# Minibinder edits against a bacterial diguanylate cyclase

The target is a bacterial diguanylate cyclase, and the binder is a minibinder.

Target sequence: MMSTGIWLAIGCWWRSRGLLRERTRQSDSVGRWGGEEFLVLCPQTGLSQAEIGAERIRDAVGGRDFGLGHRLSLSAGVAELRPDDTPDSLLQRADEALYRAKRSGRDRVCVAP

Starting binder sequence: MPRELTDAERRAKRRAVLRMIERRPDGSYVARDSPLAPPVSPEIRRMVDELVRELNEEARRRAAQ

Backbone model:
Amino acid sequence: MMSTGIWLAIGCWWRSRGLLRERTRQSDSVGRWGGEEFLVLCPQTGLSQAEIGAERIRDAVGGRDFGLGHRLSLSAGVAELRPDDTPDSLLQRADEALYRAKRSGRDRVCVAP
Amino acid sequence: MPRELTDAERRAKRRAVLRMIERRPDGSYVARDSPLAPPVSPEIRRMVDELVRELNEEARRRAAQ
């Protein structure tokens, strides 16, 4: 049985939110937590599927001309909900993966173990 | 949008939002606004509600084992 995938992302939220609406399922929830950070919840979606979804959106953001004279990028950390997660433990694992994405050069998706 | 929040600032904002989520004695989660605290934006409240729903669905699956 598949659990729920989540990913935290950082990038230009105002420019990216249209692509998020276009490229997520109706069952997915997308929302800004604050600043340029946003969360995607993917019900009934395992880790690999959530990673693929995050990668598709990252590719779309990097490939879209927003008229700014430079490309935008998106970094994301992906985690899958575990039976014993609390809200804090789930989000912490996603945040640690996001941190690795930023440290390793940005503009990439990392998954939590 | 000129400046990215630091990791510490991001984590603090997340912790503040996650404090809305309380665990009930039966193991389920609820999101509660405090009448004594500023309300969160509708977008954040929606995301918290959806997160609570997913956490509770997982708890129900675990209880059925």

Every structure and every outcome described here is computed, not measured, so all statements about binding are predictions.

## The ends of the binder and position 54

The first variant carries the edits M1L and E58I, with the starting design as the template. The predicted effect is negative, and the template stays as it is. Binder residue 1 lies in the N-terminal loop and has no steady contact with the target as either methionine or leucine. Residue 58, near the end of helix 2, rests against the target's L81 and P83 both before and after the edit. Isoleucine therefore gives up a charge without reaching anything new. The contacts do not clearly explain the loss, and the two edits are not separated.

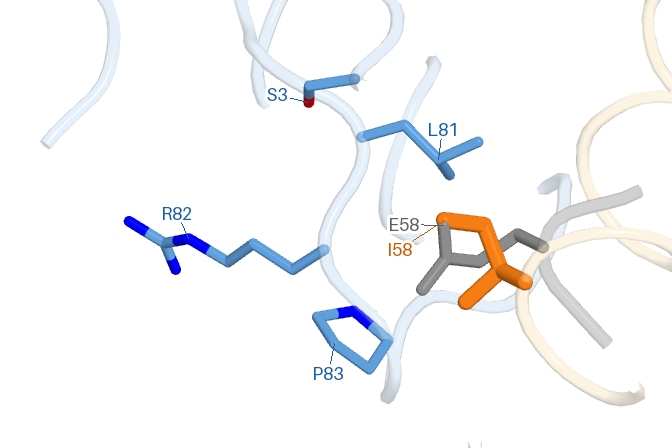
Close-up of E58I with target residues S3, L81, R82 and P83; the old side chain is gray, the new one orange and the target blue. The close-ups each come from a single predicted structure, whose polar contacts are dashed; only those that persist from model to model count as bonds in the text.

The next variant combines E4L, R14W and E54R. It is computed to be strongly unfavorable, and none of its edits is kept. In the template, E4 in the N-terminal loop forms a salt bridge with the target's K102, while L4 only touches I10. On helix 1, R14 pairs with the target's acidic E37 and D95. W14 still lies against L8, W33, L91 and D95, but it has no charge to offer them. On helix 2, E54 hydrogen-bonds to the target's T4, and R54 keeps only a contact with P43. A likely reason for the drop is the loss of charge pairing, though the share of each edit is unknown.

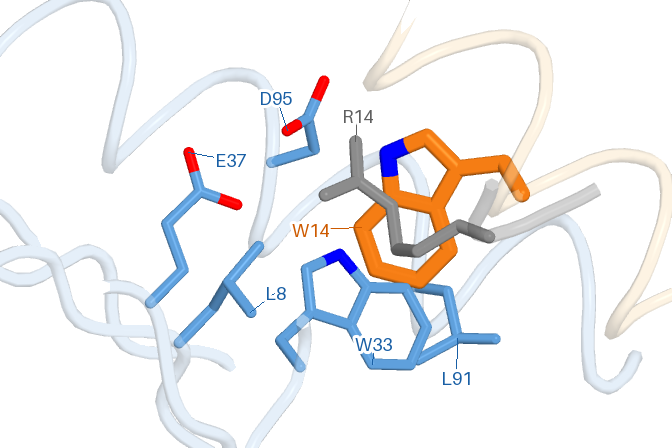
Close-up of R14W with target residues L8, W33, E37, L91 and D95.

Position 54 changes again in a variant with V40I and E54I. This time the predicted effect is positive, and both edits are carried forward into the template. Residue 40 sits in the loop before helix 2 and has no steady target contact in either form. At position 54, the hydrogen bond to the target's T4 disappears, but I54 packs against T4, P43 and also L41. An uncharged, greasy side chain plausibly suits this mostly nonpolar spot better than glutamate does. Elsewhere, R14 gains a salt bridge with the target's D88. Because V40I comes along, the gain cannot be assigned to I54 alone.

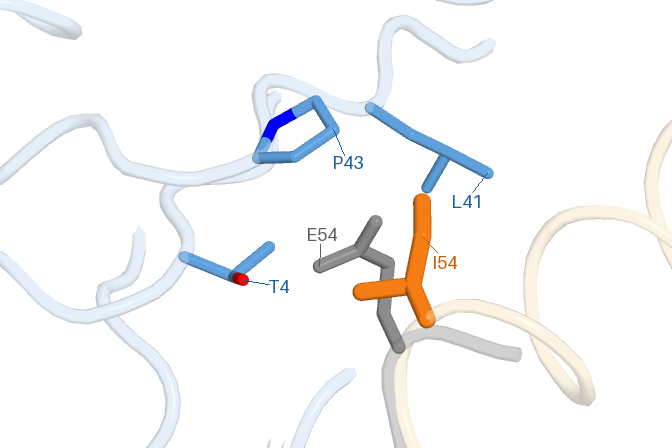
Close-up of E54I with target residues T4, L41 and P43.

## Helix 1 and the middle of helix 2

The variant V17I, I44Q, L51H edits residues in the middle of both helices. It is computed to be unfavorable, so the template is unchanged. V17 on helix 1 packs on the target's W33, and I17 does the same. On helix 2, I44 also lies against W33; Q44 stays there and adds a side-chain hydrogen bond to the W33 backbone. L51 packs on the target's L41, and H51 touches both L41 and P87. Contact is thus kept or even extended, yet the prediction worsens. One possible reason is that glutamine and histidine bring polarity into greasy surroundings.

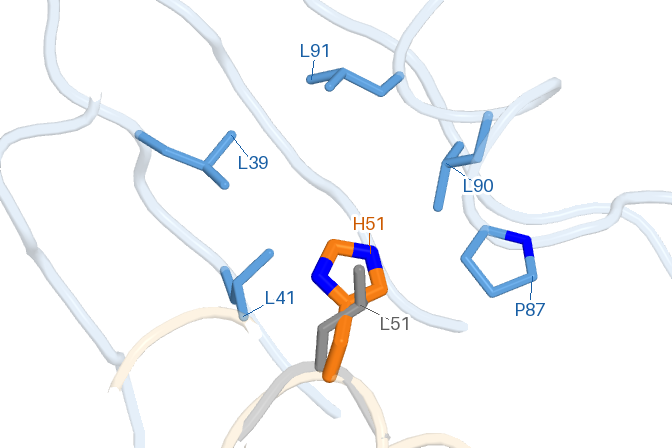
Close-up of L51H with target residues L39, L41, P87, L90 and L91.

R15E and A59V make up the next variant. Its predicted effect is neutral, close enough to the template that neither edit is adopted. R15, on helix 1, only grazes the target's D88, and E15 has no steady contact at all. Residue 59, on helix 2, does not touch the target as alanine or as valine. Reversing a charge would matter more at a residue that was firmly paired, so the small effect fits the marginal role of position 15. Some neighboring contacts shift, with E4 reaching the target's I10 and R14 leaving L91 and Q92.

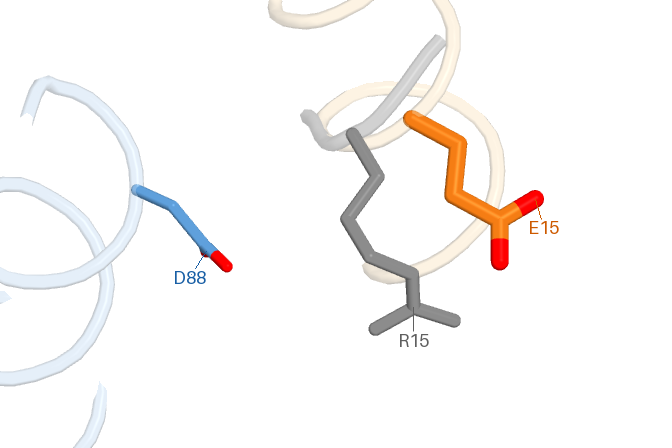
Close-up of R15E with target residue D88.

The variant R14L, M47A, R62M touches both helices. The predicted effect is strongly negative, and the template stays. R14 forms salt bridges with the target's D88 and D95, which L14 cannot do, although it still packs on W33, L91 and D95. In helix 2, M47 fills a pocket lined by the target's S29, V30, G31, W33, L39 and L41, whereas A47 merely grazes part of it. Near the binder's C-terminus, R62 packs on the target's P83, but M62 only brushes M1. The hydrogen bonds from the side chains of E43 and R46 to the target's backbone vanish too. Lost charge and lost bulk both offer plausible reasons, and this variant cannot rank them.

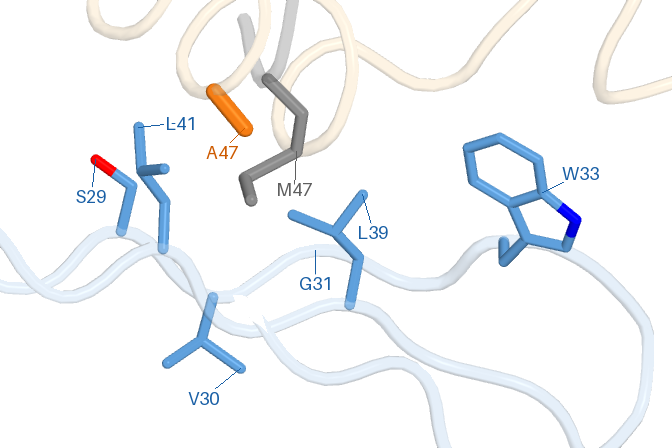
Close-up of M47A with target residues S29, V30, G31, W33, L39 and L41.

## Position 18 and the strands beside it

L18K and I21M come next, the first on helix 1 and the second on the short strand that follows. Together they are computed to be unfavorable, and the template is retained. L18 packs on the target's W33, D88 and L91, while K18 keeps only D88, with no salt bridge recorded. I21 rests on P87, and M21 spreads over L41, P87 and L91. The losses at position 18 may outweigh the gains at 21, since lysine is a poor match for the greasy part of this site. The whole pose also shifts, which makes the contacts harder to compare.

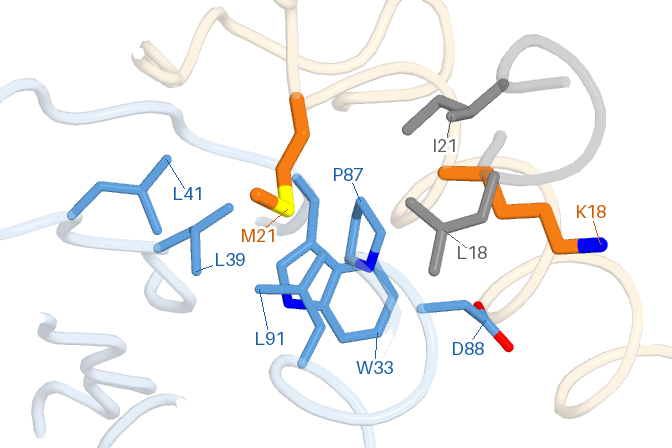
Close-up of L18K and I21M with target residues W33, L39, L41, P87, D88 and L91.

Another variant changes the same helix position, combining L18A with A31V and A37P. The predicted effect is positive, and all three edits join the template. A18 retains only a light touch on the target's D88, having given up W33 and L91. Residue 31, on the second strand, and residue 37, in the following loop, have no steady target contact before or after. Meanwhile, the side chain of K13 gains a hydrogen bond to the W33 backbone, E4 reaches I10 and Y29 reaches T86. The smaller alanine may let nearby residues settle closer, but the contacts do not prove this, and the edits are not tested apart.

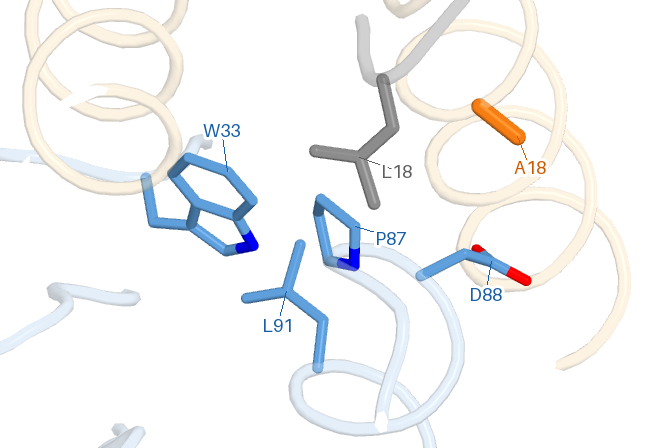
Close-up of L18A with target residues W33, P87, D88 and L91.

The variant Y29D, R46P edits strand 2 and helix 2. It is computed to be strongly unfavorable, and the template is kept. Y29 lies against the target's T86 and P87, and the side chain of R46 hydrogen-bonds to the backbone of V30. With the edits in place, the prediction no longer settles on a trustworthy complex, so there are no new contacts to interpret. Proline within a helix commonly disrupts it, which is a plausible reason, but Y29D could contribute as well.

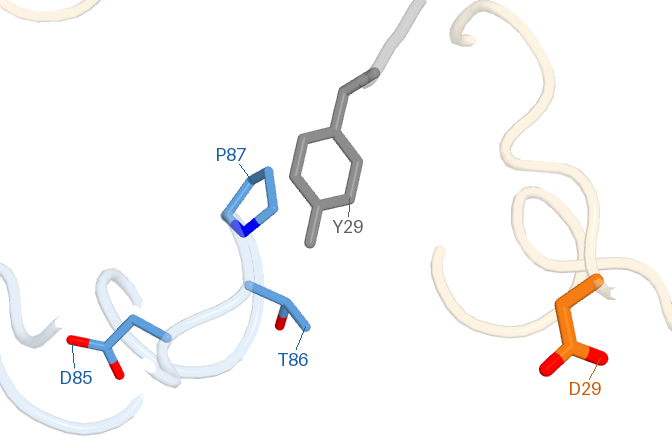
Close-up of Y29D, with the variant laid onto the earlier design's pose and target residues D85, T86 and P87 drawn.

## Helix 2 and the acid at position 4

I44F, E58Y and R62F place three aromatic rings along helix 2. The predicted effect is strongly negative, and none is carried forward. F44 still packs on the target's W33, and F62 still packs on P83, just as their predecessors do. E58 hydrogen-bonds to the target's T4 and touches L81; Y58 loses that bond but spreads over M2, L81, R82 and P83. Other anchors go missing, including the K13 salt bridge with E37 and the R46 hydrogen bond to the V30 backbone. The added bulk perhaps disturbs the fit of the helix, although no single ring can be blamed.

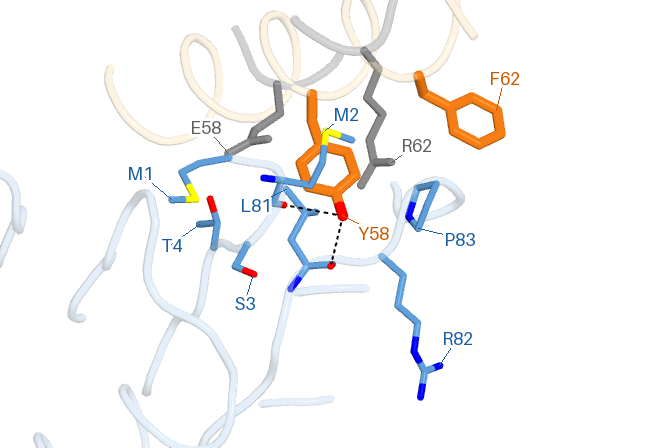
Close-up of E58Y and R62F with target residues M1, M2, S3, T4, L81, R82 and P83.

In the variant E4D, Y29W, I44V, every edit is chemically modest. It is nevertheless computed to be unfavorable, leaving the template as before. E4 packs on the target's I10 and forms salt bridges with K102 and R106. D4 keeps the contact with I10 but pairs with neither base. W29 touches T86 and P87 as tyrosine does, and V44 stays on W33. The clearest change is therefore at position 4, where aspartate's shorter side chain may fall short of the basic residues.

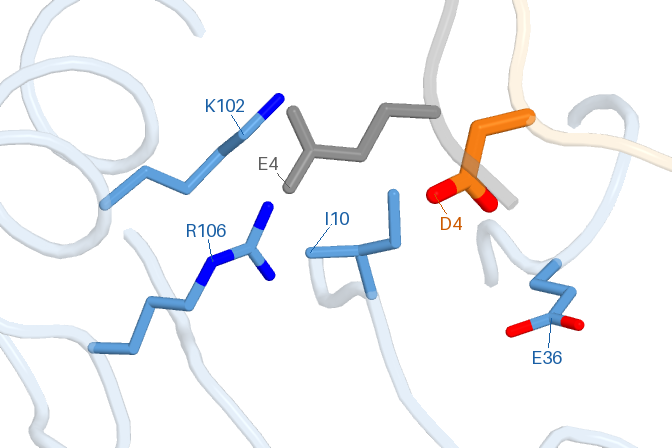
Close-up of E4D with target residues I10, E36, K102 and R106.

E4D returns in a variant with E43L and R62L. Here too the predicted effect is negative, and the template does not change. D4 again loses its salt bridges with the target's K102 and R106 while remaining on I10. At the start of helix 2, E43 just brushes the target's R32, and L43 packs on it more fully. R62 leaves P83 once it becomes leucine, with only a light touch on the target's M1. The result agrees with a need for the longer acid at position 4, but the other edits prevent a firm assignment.

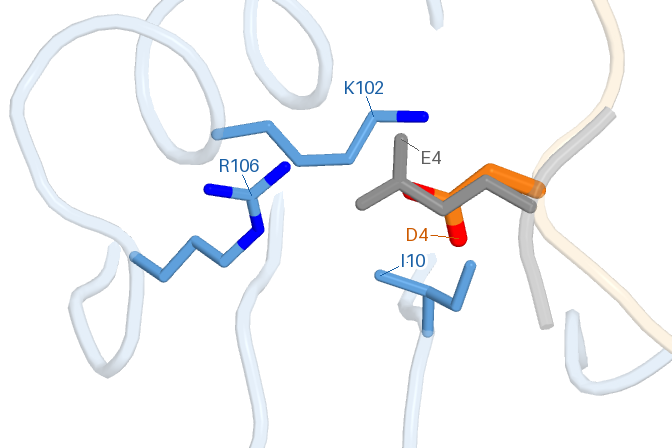
Close-up of E4D with target residues I10, K102 and R106.

The variant V31A, L36T, E50A works mostly away from the target. It is computed to be unfavorable, and V31 therefore stays in the template. Neither residue 31 nor residue 36 has a steady target contact in any form tried here. E50, on helix 2, grazes the target's S29 and L41, and so does A50. The differences appear elsewhere: Y29 leaves T86, and L51 leaves P87 and L91. Contacts at the edited positions do not explain the result; an effect on the binder's own packing is possible but not shown.

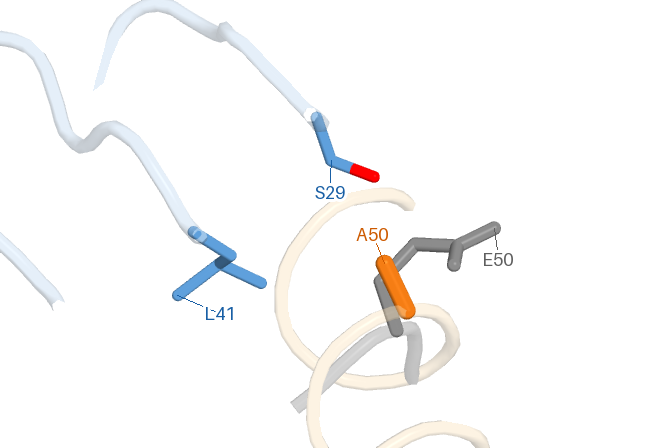
Close-up of E50A with target residues S29 and L41.

## The N-terminal loop and the greasy center

M1P and S41T edit two loops. The predicted effect is positive, and the template takes up both. Where M1 has no steady target contact, P1 packs on the target's W14. Its neighbor P2 now meets W14 as well, and L5 reaches G35. T41, like S41, does not touch the target steadily. A compact, nonpolar proline plausibly sits well against an aromatic side chain, though S41T may also play a part.

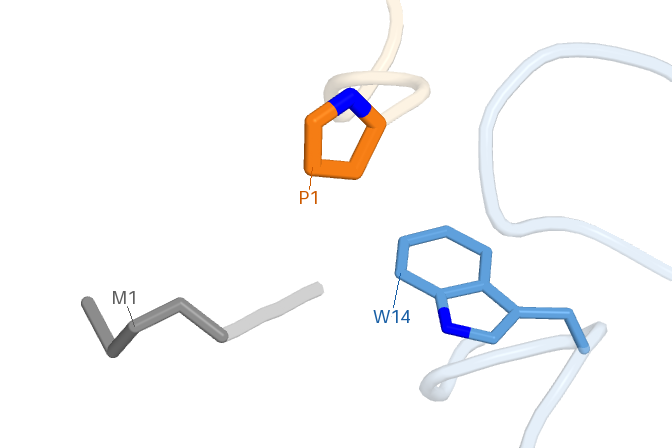
Close-up of M1P, with the old binder laid onto the new pose and target residue W14 drawn.

The variant K13F, L51W puts a large aromatic residue on each helix. It is computed to be strongly unfavorable, and the template holds. K13 packs on the target's W33, hydrogen-bonds to its backbone through the side chain and forms a salt bridge with E37. F13 keeps only the packing. W51 touches the same L41, P87 and L91 as leucine does, so its greater size brings no new partner. The loss of lysine's charge is a plausible reason, but W51 may also be harmful.

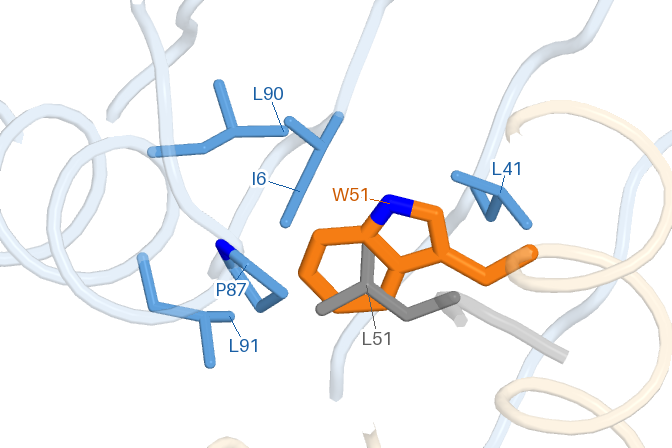
Close-up of L51W with target residues I6, L41, P87, L90 and L91.

P1F, P2Q and Y29V are tried together. Their predicted effect is strongly negative, and the template keeps its prolines and tyrosine. F1 moves from the target's W14 to E37 and K102, while Q2 loses the contacts that P2 makes with W14 and R32. V29 holds on to P87 but swaps T86 for L20. The pose shifts, and E4 loses its salt bridge with R106. Replacing a nonpolar proline with polar glutamine may weaken the hold on W14, but the shift blurs the role of each edit.

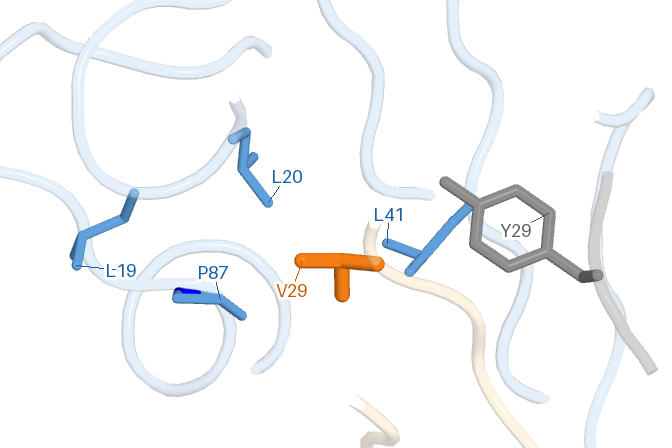
Close-up of Y29V, with the old binder laid onto the new pose and target residues L19, L20, L41 and P87 drawn.

The variant V48E, E50R, L51M changes neighboring positions on helix 2. It is computed to be strongly unfavorable, and nothing is carried forward. V48 packs on the target's W33, E50 grazes S29 and L41, and L51 sits among L41, P87 and L91. The edited binder yields no dependable predicted pose, so its new contacts cannot be read. Placing a charged glutamate where valine meets an aromatic ring is a likely problem, though not an isolated one.

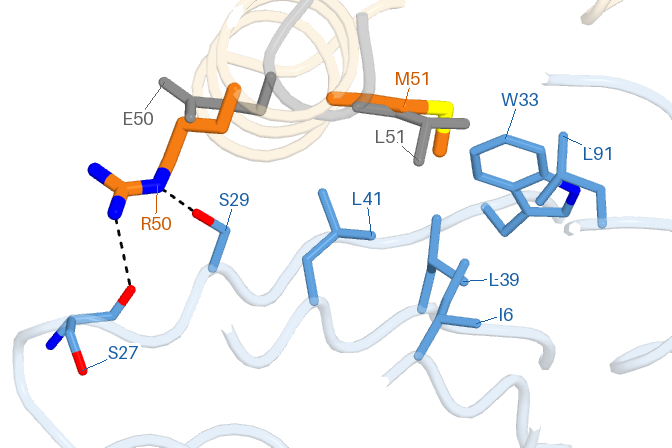
Close-up of L51M and E50R with target residues S27, S29, W33, L39, L41 and L91, along with I6.

## The final design and what this target wants

The best design overall is the template that gained M1P and S41T. It also carries V40I, E54I, L18A, A31V and A37P, and it is predicted to be far better than the starting design.

Final binder sequence: PPRELTDAERRAKRRAVARMIERRPDGSYVVRDSPLPPPITPEIRRMVDELVRILNEEARRRAAQ

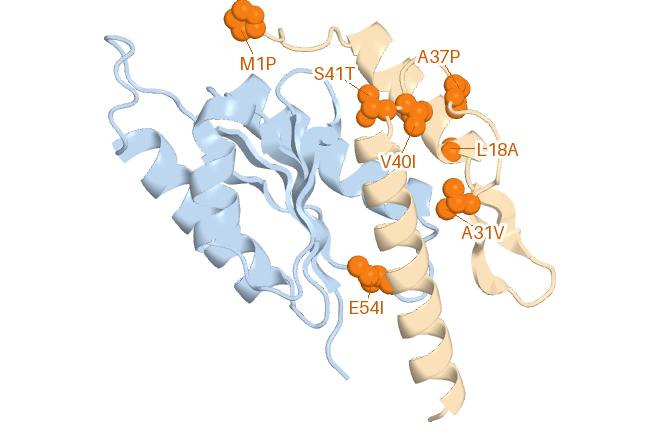
The whole final complex, with the target pale blue, the binder pale orange and the side chains that differ from the start shown as orange spheres.

The predictions favor a greasy center framed by charges. On helix 2, M47 fills the pocket around the target's V30, W33, L39 and L41, I44 and V48 cover W33, and L51 packs on L41, P87 and L91. These positions call for nonpolar side chains of fitting size. The variants with polar, charged, much smaller or bulky aromatic replacements here all fare worse, though always alongside other edits. At position 54, isoleucine appears in a favorable variant and arginine in an unfavorable one.

Around that center, the charges should match the target's. The predictions favor a basic residue at 13 and 14, facing the target's acids, and glutamate at 4, facing K102 and R106. Leucine and aspartate at 4 both lose those salt bridges. Side-chain hydrogen bonds from E43 and R46 to the target's backbone also seem worth keeping.

At the edges, proline at 1 and 2 suits W14, tyrosine at 29 suits T86 and P87, and a small alanine at 18 is preferred to lysine. Position 15 appears tolerant. What to avoid is uncharged residues at the salt-bridging positions, charge against W33, proline within helix 2 and extra aromatic bulk along the helices. Since most edits were tested in groups, these remain predicted preferences and not isolated effects.